Tuning a two-helix minibinder against salmon Vps8

The starting design was a 64-residue minibinder that laid two helices against a mostly helical stretch of vacuolar protein sorting-associated protein 8 homolog isoform X1, from Atlantic salmon. Nothing here was made or tested in a lab, so all structures and binding effects are predictions.

Target: MMDSVENCLIHLDITSLDIQQVVQMCWDNQLYDAMIYVFNRGMNDYINPMEKLFQVIGPPLREGKALTDEQVVMGNKLLVYISCSLAGRAYPLGDIPEDLVSQVKNQVLVCIRDRFLE

Starting binder: SEKKKEKKQNKRNRKVVDEAIEELDEEYEEYEEEGDEESAEEVEEQIETLKEFKKLIDLYDAQL

The predicted pose of the binder on its target:
Amino acid sequence: MMDSVENCLIHLDITSLDIQQVVQMCWDNQLYDAMIYVFNRGMNDYINPMEKLFQVIGPPLREGKALTDEQVVMGNKLLVYISCSLAGRAYPLGDIPEDLVSQVKNQVLVCIRDRFLE
Amino acid sequence: SEKKKEKKQNKRNRKVVDEAIEELDEEYEEYEEEGDEESAEEVEEQIETLKEFKKLIDLYDAQL
């Protein structure tokens, strides 16, 4: 059922949707791949999805605490997302548009420096 | 198992970061050769950011 919802969202014309409500619905229902898709394709925003994931997993990592099963899933998605971005690839598959690759890489590096490592 | 898949993915993540660092090392050498100290300092900061990010990957991997 959840996989079917995510698949439907990917096929919709996200430029015609209430994007803020869709993002909130995805987040509230743990549909993280769909959330990333909406941010990247619907809002041209490569940073907010990684910040949202880090807000959850960052504090327990700094405190040396065990991660919950959901936090492990979120952490994996965050690290794959960053790896894709650094390689010029879209999450989880495909390529970032060539004319955006350098901008996205720079934004990701600045986000890591300023938000993750502060 | 799920943890084994996560640790395998982290090896790939570290490799991508290492490759990004290698590309930045080449850019650093080019800027130094040109005498562009400001650009070289920016690249050096980016390399440090990625090296510190690798430490974060290691922390995550240790919690699996």
């Amino acid at each position: 059922m959840m996989d079917s919802v995510e698949n439907c969202l990917i096929h919709l014309d996200i430029t015609s949707l209430d994007i803020q409500q869709v993002v909130q619905m995805c987040w509230d229902n743990q549909l993280y791949d769909a959330m990333i898709y909406v941010f990247n394709r619907g809002m041209n925003d490569y940073i907010n999805p990684m910040e949202k994931l880090f807000q959850v997993i960052g504090p327990p990592l700094r405190e040396g605490k065990a991660l919950t099963d959901e936090q492990v899933v979120m952490g994996n998605k965050l690290l794959v997302y960053i790896s894709c971005s650094l390689a010029g690839r879209a999450y989880p598959l495909g390529d970032i548009p060539e004319d955006l690759v350098s901008q996205v890489k720079n934004q990701v590096l600045v986000c890591i420096r300023d938000r993750f490592l502060e | 198992s799920e943890k084994k898949k996560e640790k395998k993915q982290n090896k790939r993540n570290r490799k991508v970061v290492d490759e990004a660092i290698e590309e930045l090392d080449e850019e650093y050498e080019e800027y130094e050769e040109e005498g562009d100290e400001e650009s070289a300092e920016e690249v050096e900061e980016q390399i440090e950011t990625l090296k510190e990010f690798k430490k974060l990957i290691d922390l995550y991997d240790a919690q699996l």

The binder's first helix ran past the target's Asn76, Val80 and Ser83. Its second covered a largely hydrophobic strip stretching from the target's Leu61 through Leu79 to Ile112. Each mutant was built on the best design so far, the incumbent, and compared with it.

Glu52Tyr/Leu64His changed binder residues that rested on the target's Leu117 and Val72, respectively. The pair was expected to weaken the complex greatly. No reliable pose emerged, and the blame could lie with either swap.

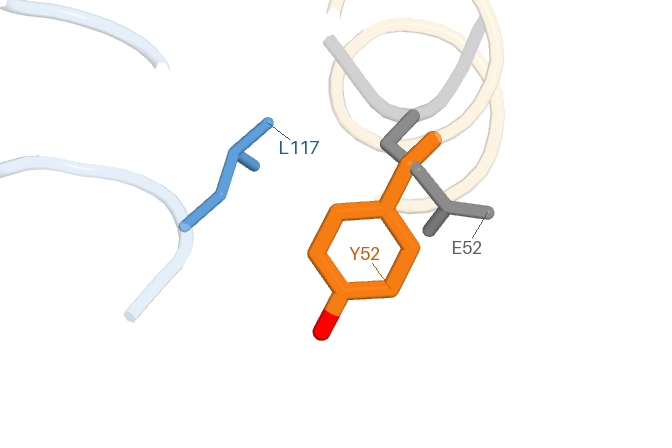
Glu52Tyr near the target's Leu117, overlaid on the earlier pose, with the old side chain gray, the new one orange and target residues blue. The close-ups each come from a single predicted structure, whose polar contacts are dashed; some don't hold up in repeat predictions, and the text doesn't count them.

Thr49Glu replaced a small side chain lying against the target's Ile112 and Arg113. The binder ended up with far worse predicted binding and no dependable pose. A longer, charged group may have been hard to accommodate beside the isoleucine.

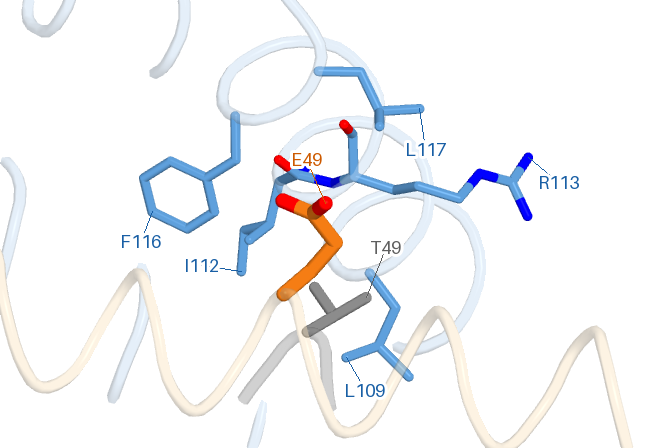
Thr49Glu with the target's Leu109, Ile112, Arg113, Phe116 and Leu117.

Glu2Arg reversed a charge near the binder's N-terminus, where there was no steady target contact. Think of it as a predicted upgrade. The arginine brushed the target's Asp69, Val72 and Val73, and a positive charge probably suited that aspartate better. This mutant became the incumbent.

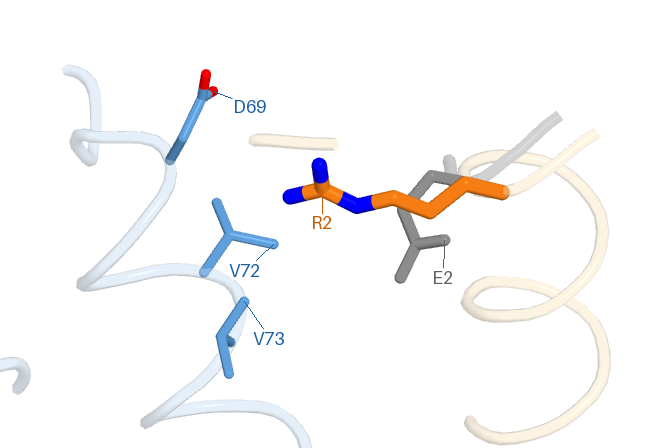
Glu2Arg with the target's Asp69, Val72 and Val73.

Glu42His/Tyr60Gln altered a glutamate that grazed the target's Asn106 and a tyrosine that lay against its Leu61, Leu67, Gly75 and Leu79, hydrogen bonding to the backbone of Val72 and Asn76. The complex was expected to be much weaker. It had no convincing pose. Losing the well-connected ring seemed the likelier cause, though the swaps were not separated.

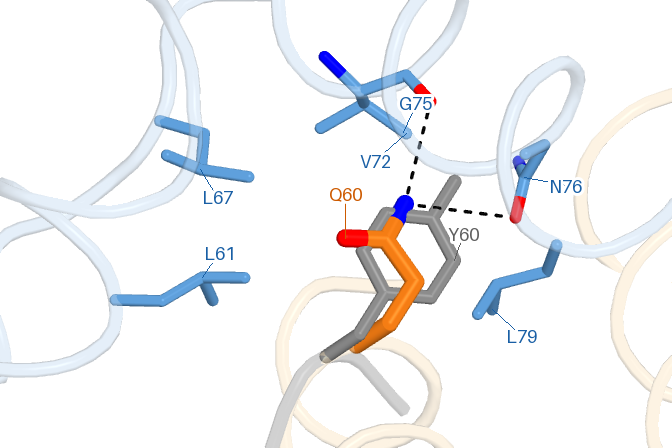
Tyr60Gln with the target's Leu61, Leu67, Val72, Gly75, Asn76 and Leu79.

Glu45Tyr changed a residue that leaned on the target's Arg113 and formed a salt bridge with it. Modelled binding came out worse. The tyrosine only skimmed the arginine, and the missing charge pairing probably accounted for the drop.

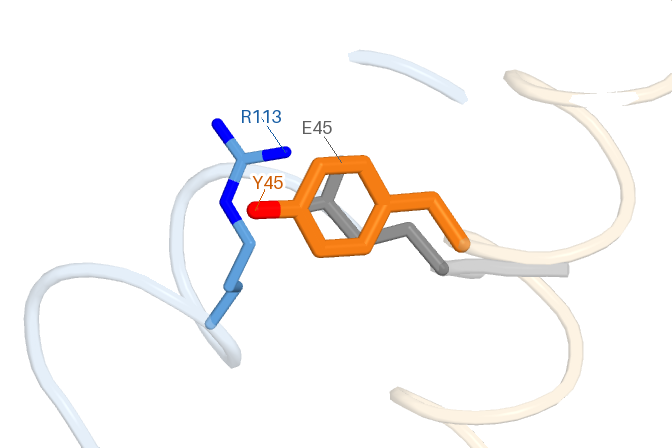
Glu45Tyr with the target's Arg113.

Thr49Glu came up again, now alongside the binder's Arg2, replacing the threonine on the target's Ile112 and Arg113. It counted as a large predicted downgrade. Again there was no trustworthy pose, so the distant arginine apparently offered no rescue.

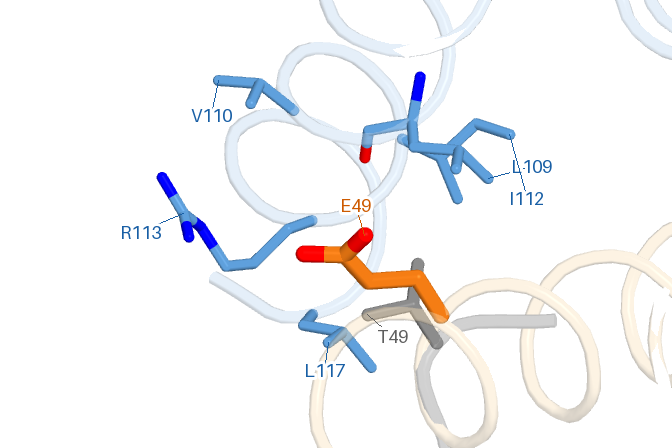
Thr49Glu with the target's Leu109, Val110, Ile112, Arg113 and Leu117.

Gln9Glu put a charge on a side chain that sat against the target's Val80. It was expected to weaken the complex. That contact survived, and the binder even gained hydrogen bonds from Glu6 to the target's Asn76 and from Gln63 to the target's Lys65 backbone. The contacts did not explain the loss, though a carboxylate beside valine may be costly.

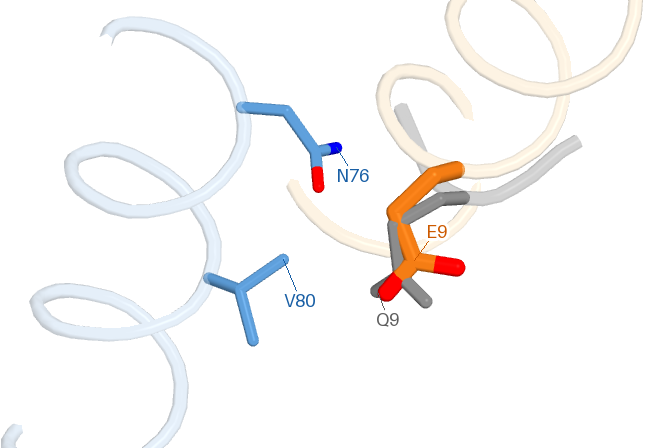
Gln9Glu with the target's Asn76 and Val80.

Ala20Gln lengthened a first-helix residue that had no lasting contact with the target. The binder ended up binding far better in the prediction. The glutamine lay against the target's Leu86 and hydrogen bonded to its Lys105, seemingly spanning a gap that alanine could not. This became the incumbent, carrying Arg2 with it.

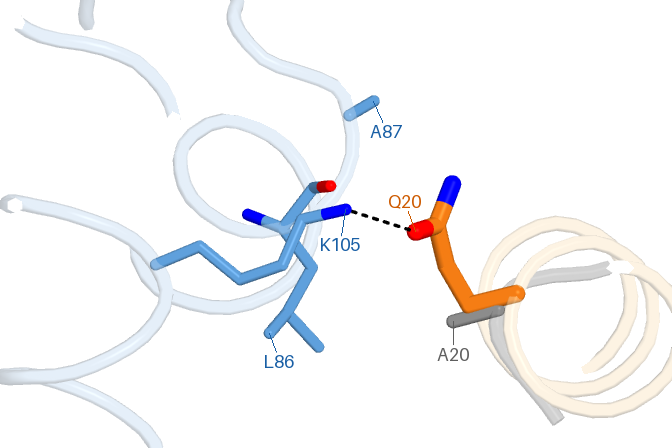
Ala20Gln with the target's Leu86, Ala87 and Lys105.

Tyr60Arg replaced the ring nestled among the target's Leu61, Leu67, Gly75 and Leu79. Think of it as a major downgrade to predicted binding. The arginine kept only the target's Leu67, the backbone hydrogen bonds vanished, and the pose shifted. The first helix gained a hold on the target's Val73 but lost its Val80 contact and Ser83 hydrogen bond. A flexible, charged chain apparently could not replace the aromatic anchor.

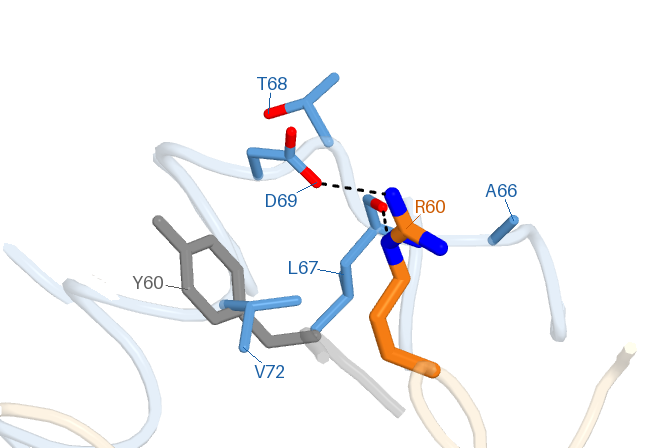
Tyr60Arg with the target's Ala66, Leu67, Thr68, Asp69 and Val72, the old binder overlaid on the new pose.

Gln63Asp shortened a residue that touched the target's Leu61, Gly64 and Leu67. The complex was expected to weaken sharply. No credible pose was found, perhaps because a short, charged side chain made a poor cover for those leucines.

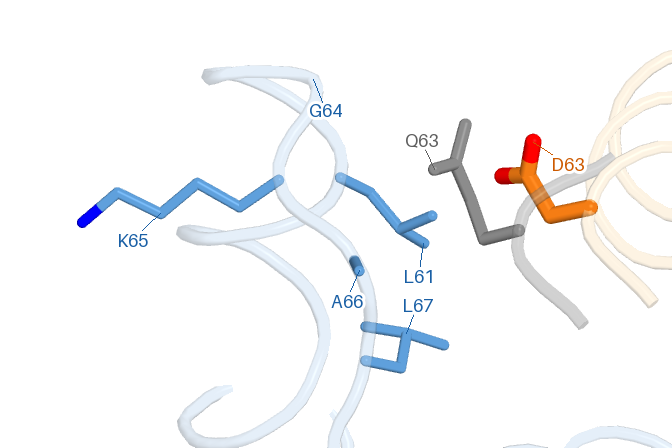
Gln63Asp with the target's Leu61, Gly64, Lys65, Ala66 and Leu67.

Thr49Glu returned with the binder's Gln20 in place, again removing the threonine from the target's Ile112 and Arg113. Predicted binding ended up about the same, and the incumbent stayed. The glutamate touched the target's Leu109 and formed a salt bridge with Arg113, while the binder's Glu45 stopped packing against that arginine. The extra grip from Gln20 may have let the binder tolerate a swap that had earlier cost it its pose.

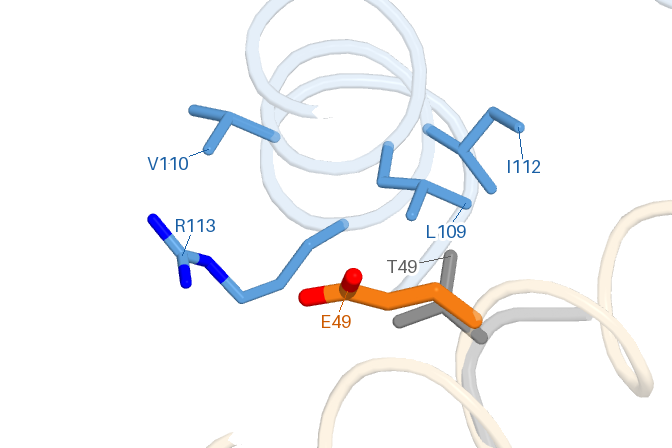
Thr49Glu with the target's Leu109, Val110, Ile112 and Arg113.

Gln46Met/Leu59Thr changed binder residues resting on the target's Leu109 and Leu61, respectively. The pair was a steep predicted downgrade. Both contacts persisted, and the binder's Gln63 gained a hydrogen bond to the target's Pro60 backbone, so the contacts offered no explanation and neither swap could be singled out.

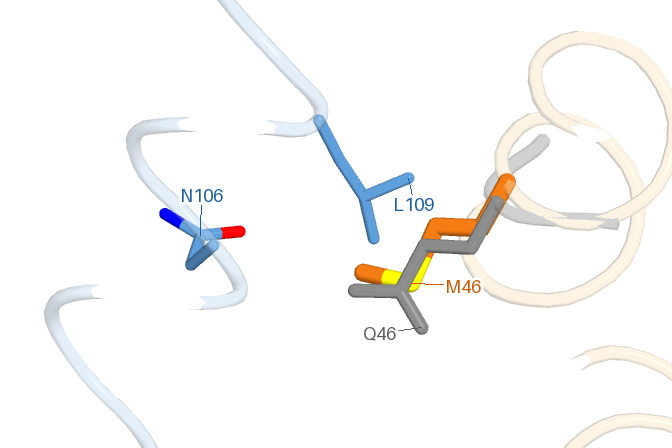
Gln46Met with the target's Asn106 and Leu109.

Asn10Val/Glu45Tyr replaced an asparagine that grazed the target's Leu79 and the glutamate paired with its Arg113. It was expected to leave the complex much weaker. Valine still only grazed, while tyrosine lay on the arginine without a salt bridge. The binder's Leu50 and Ile57 also lost the target's Leu86 and Leu79, respectively. The missing salt bridge plausibly contributed.

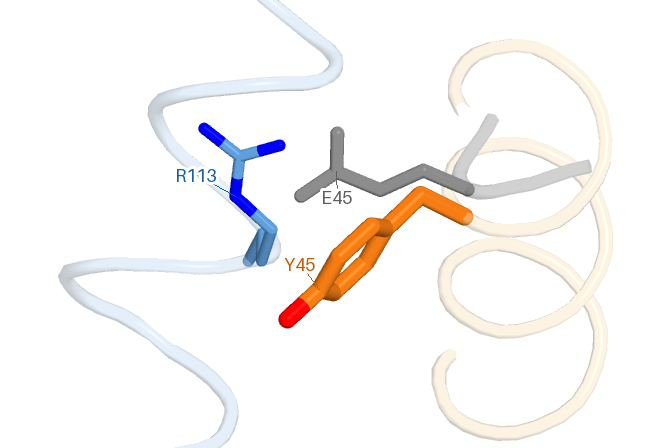
Glu45Tyr with the target's Arg113.

Asn10Val alone isolated the swap at the edge of the target's Leu79. Computed binding ended up far worse, so this swap could do heavy damage by itself. Valine made no closer contact. The binder's Leu50 and Gln63 lost the target's Leu86 and Gly64, while its Gln9 and Leu56 gained the target's Asn76 and Phe116. This reshuffling gave no clear reason for so large a drop.

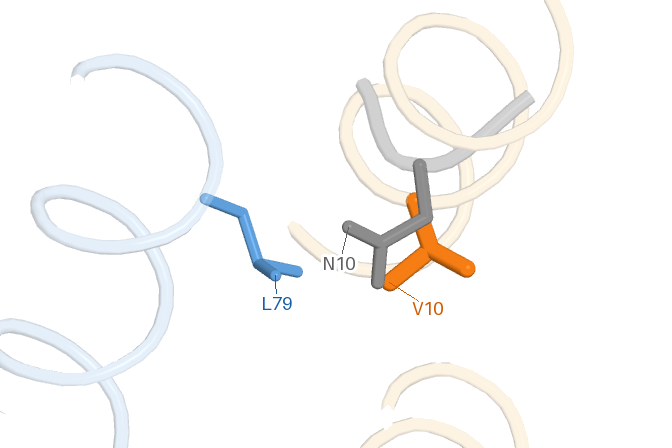
Asn10Val with the target's Leu79.

Gln20Ala/Thr49Ala trimmed the glutamine on the target's Leu86 and Lys105 and the threonine on its Ile112 and Arg113. Think of it as a severe predicted downgrade. The binder had no reliable pose. Undoing the earlier gain probably hurt, while the share owed to Thr49Ala remained unknown.

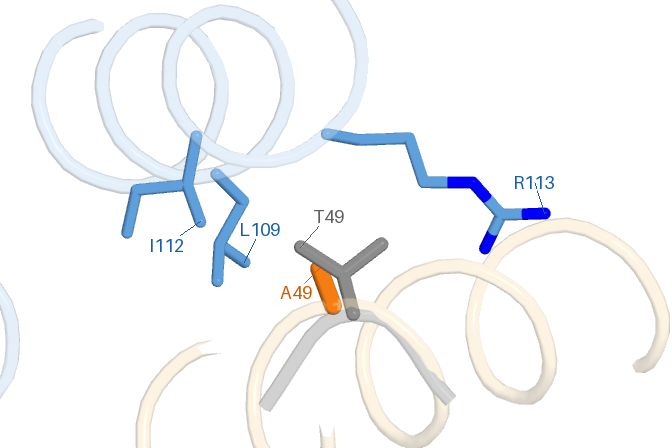
Thr49Ala with the target's Leu109, Ile112 and Arg113.

Lys5Tyr/Leu24Ala changed first-helix residues that both lacked steady target contact. The pair was expected to strengthen the complex. The tyrosine lightly touched the target's Asn76, the alanine stayed clear, and the binder's Leu56 picked up the target's Leu79. These small changes did not reveal which swap helped, and both passed into the new incumbent.

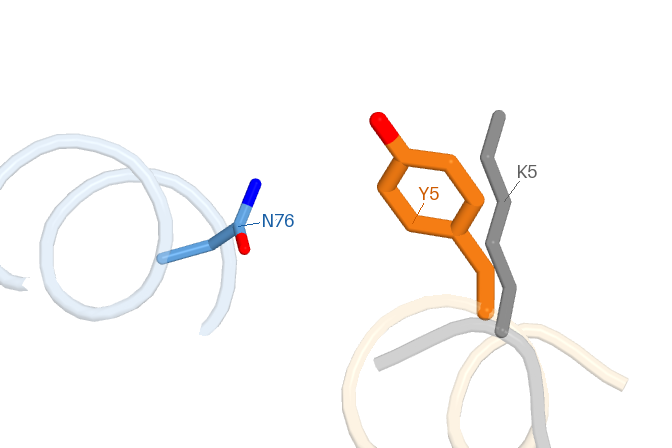
Lys5Tyr with the target's Asn76.

Asn13Phe replaced a residue that sat against the target's Ser83 and hydrogen bonded to it. The binder ended up with much poorer modelled binding and no dependable pose. Phenylalanine could not make that bond and was probably too bulky for the spot.

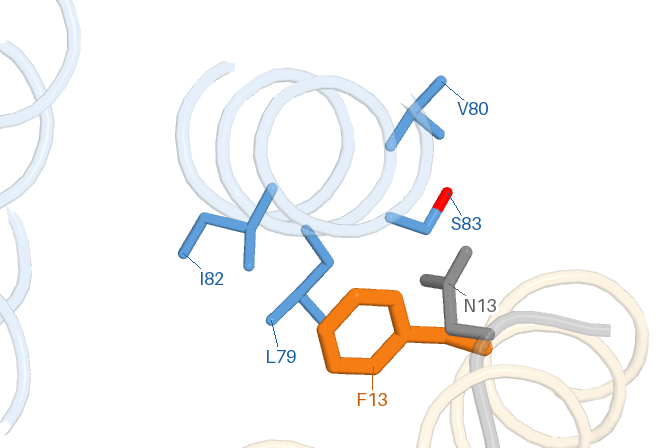
Asn13Phe with the target's Leu79, Val80, Ile82 and Ser83.

The best design overall was Glu2Arg/Lys5Tyr/Ala20Gln/Leu24Ala, predicted to bind far better than the start, with a confidently modelled interface. In that model the binder's Arg2 formed a salt bridge with the target's Asp69, and its Gln20 also hydrogen bonded to the target's Leu86 backbone.

Final binder: SRKKYEKKQNKRNRKVVDEQIEEADEEYEEYEEEGDEESAEEVEEQIETLKEFKKLIDLYDAQL

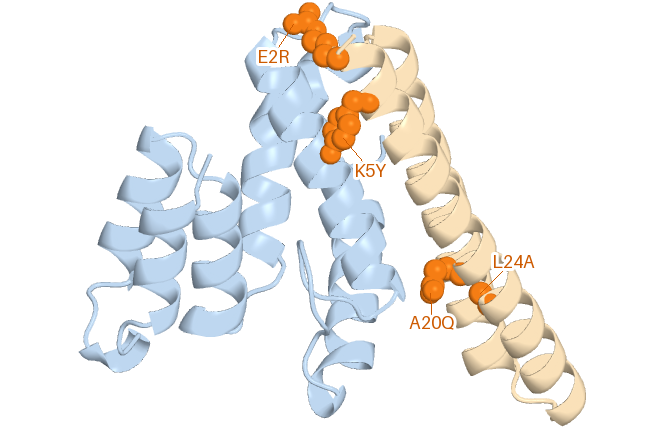
The final complex, with the target pale blue, the binder pale orange and side chains that differ from the start as orange spheres.

The predictions favored keeping the second helix intact. Binder position 60 wanted tyrosine, with its ring among the target's leucines and hydrogen bonds to the target's backbone. The binder's Leu50, Phe53, Leu56 and Ile57, never swapped, covered the hydrophobic surface around the target's Leu79, Leu86, Ile112 and Phe116. Threonine was the safer choice at binder position 49, where glutamate was neutral at best.

Around that core, the models favored matched polar partners: the binder's Arg2 for the target's Asp69, Asn13 for Ser83, Glu45 for Arg113 and, as the largest gain, Gln20 for Leu86 and Lys105. They argued against acids at binder positions 9 and 63, valine at 10, the aromatic rings tried at 13 and 45, and arginine at 60. Every predicted improvement came from first-helix positions that had previously made no steady contact with the target.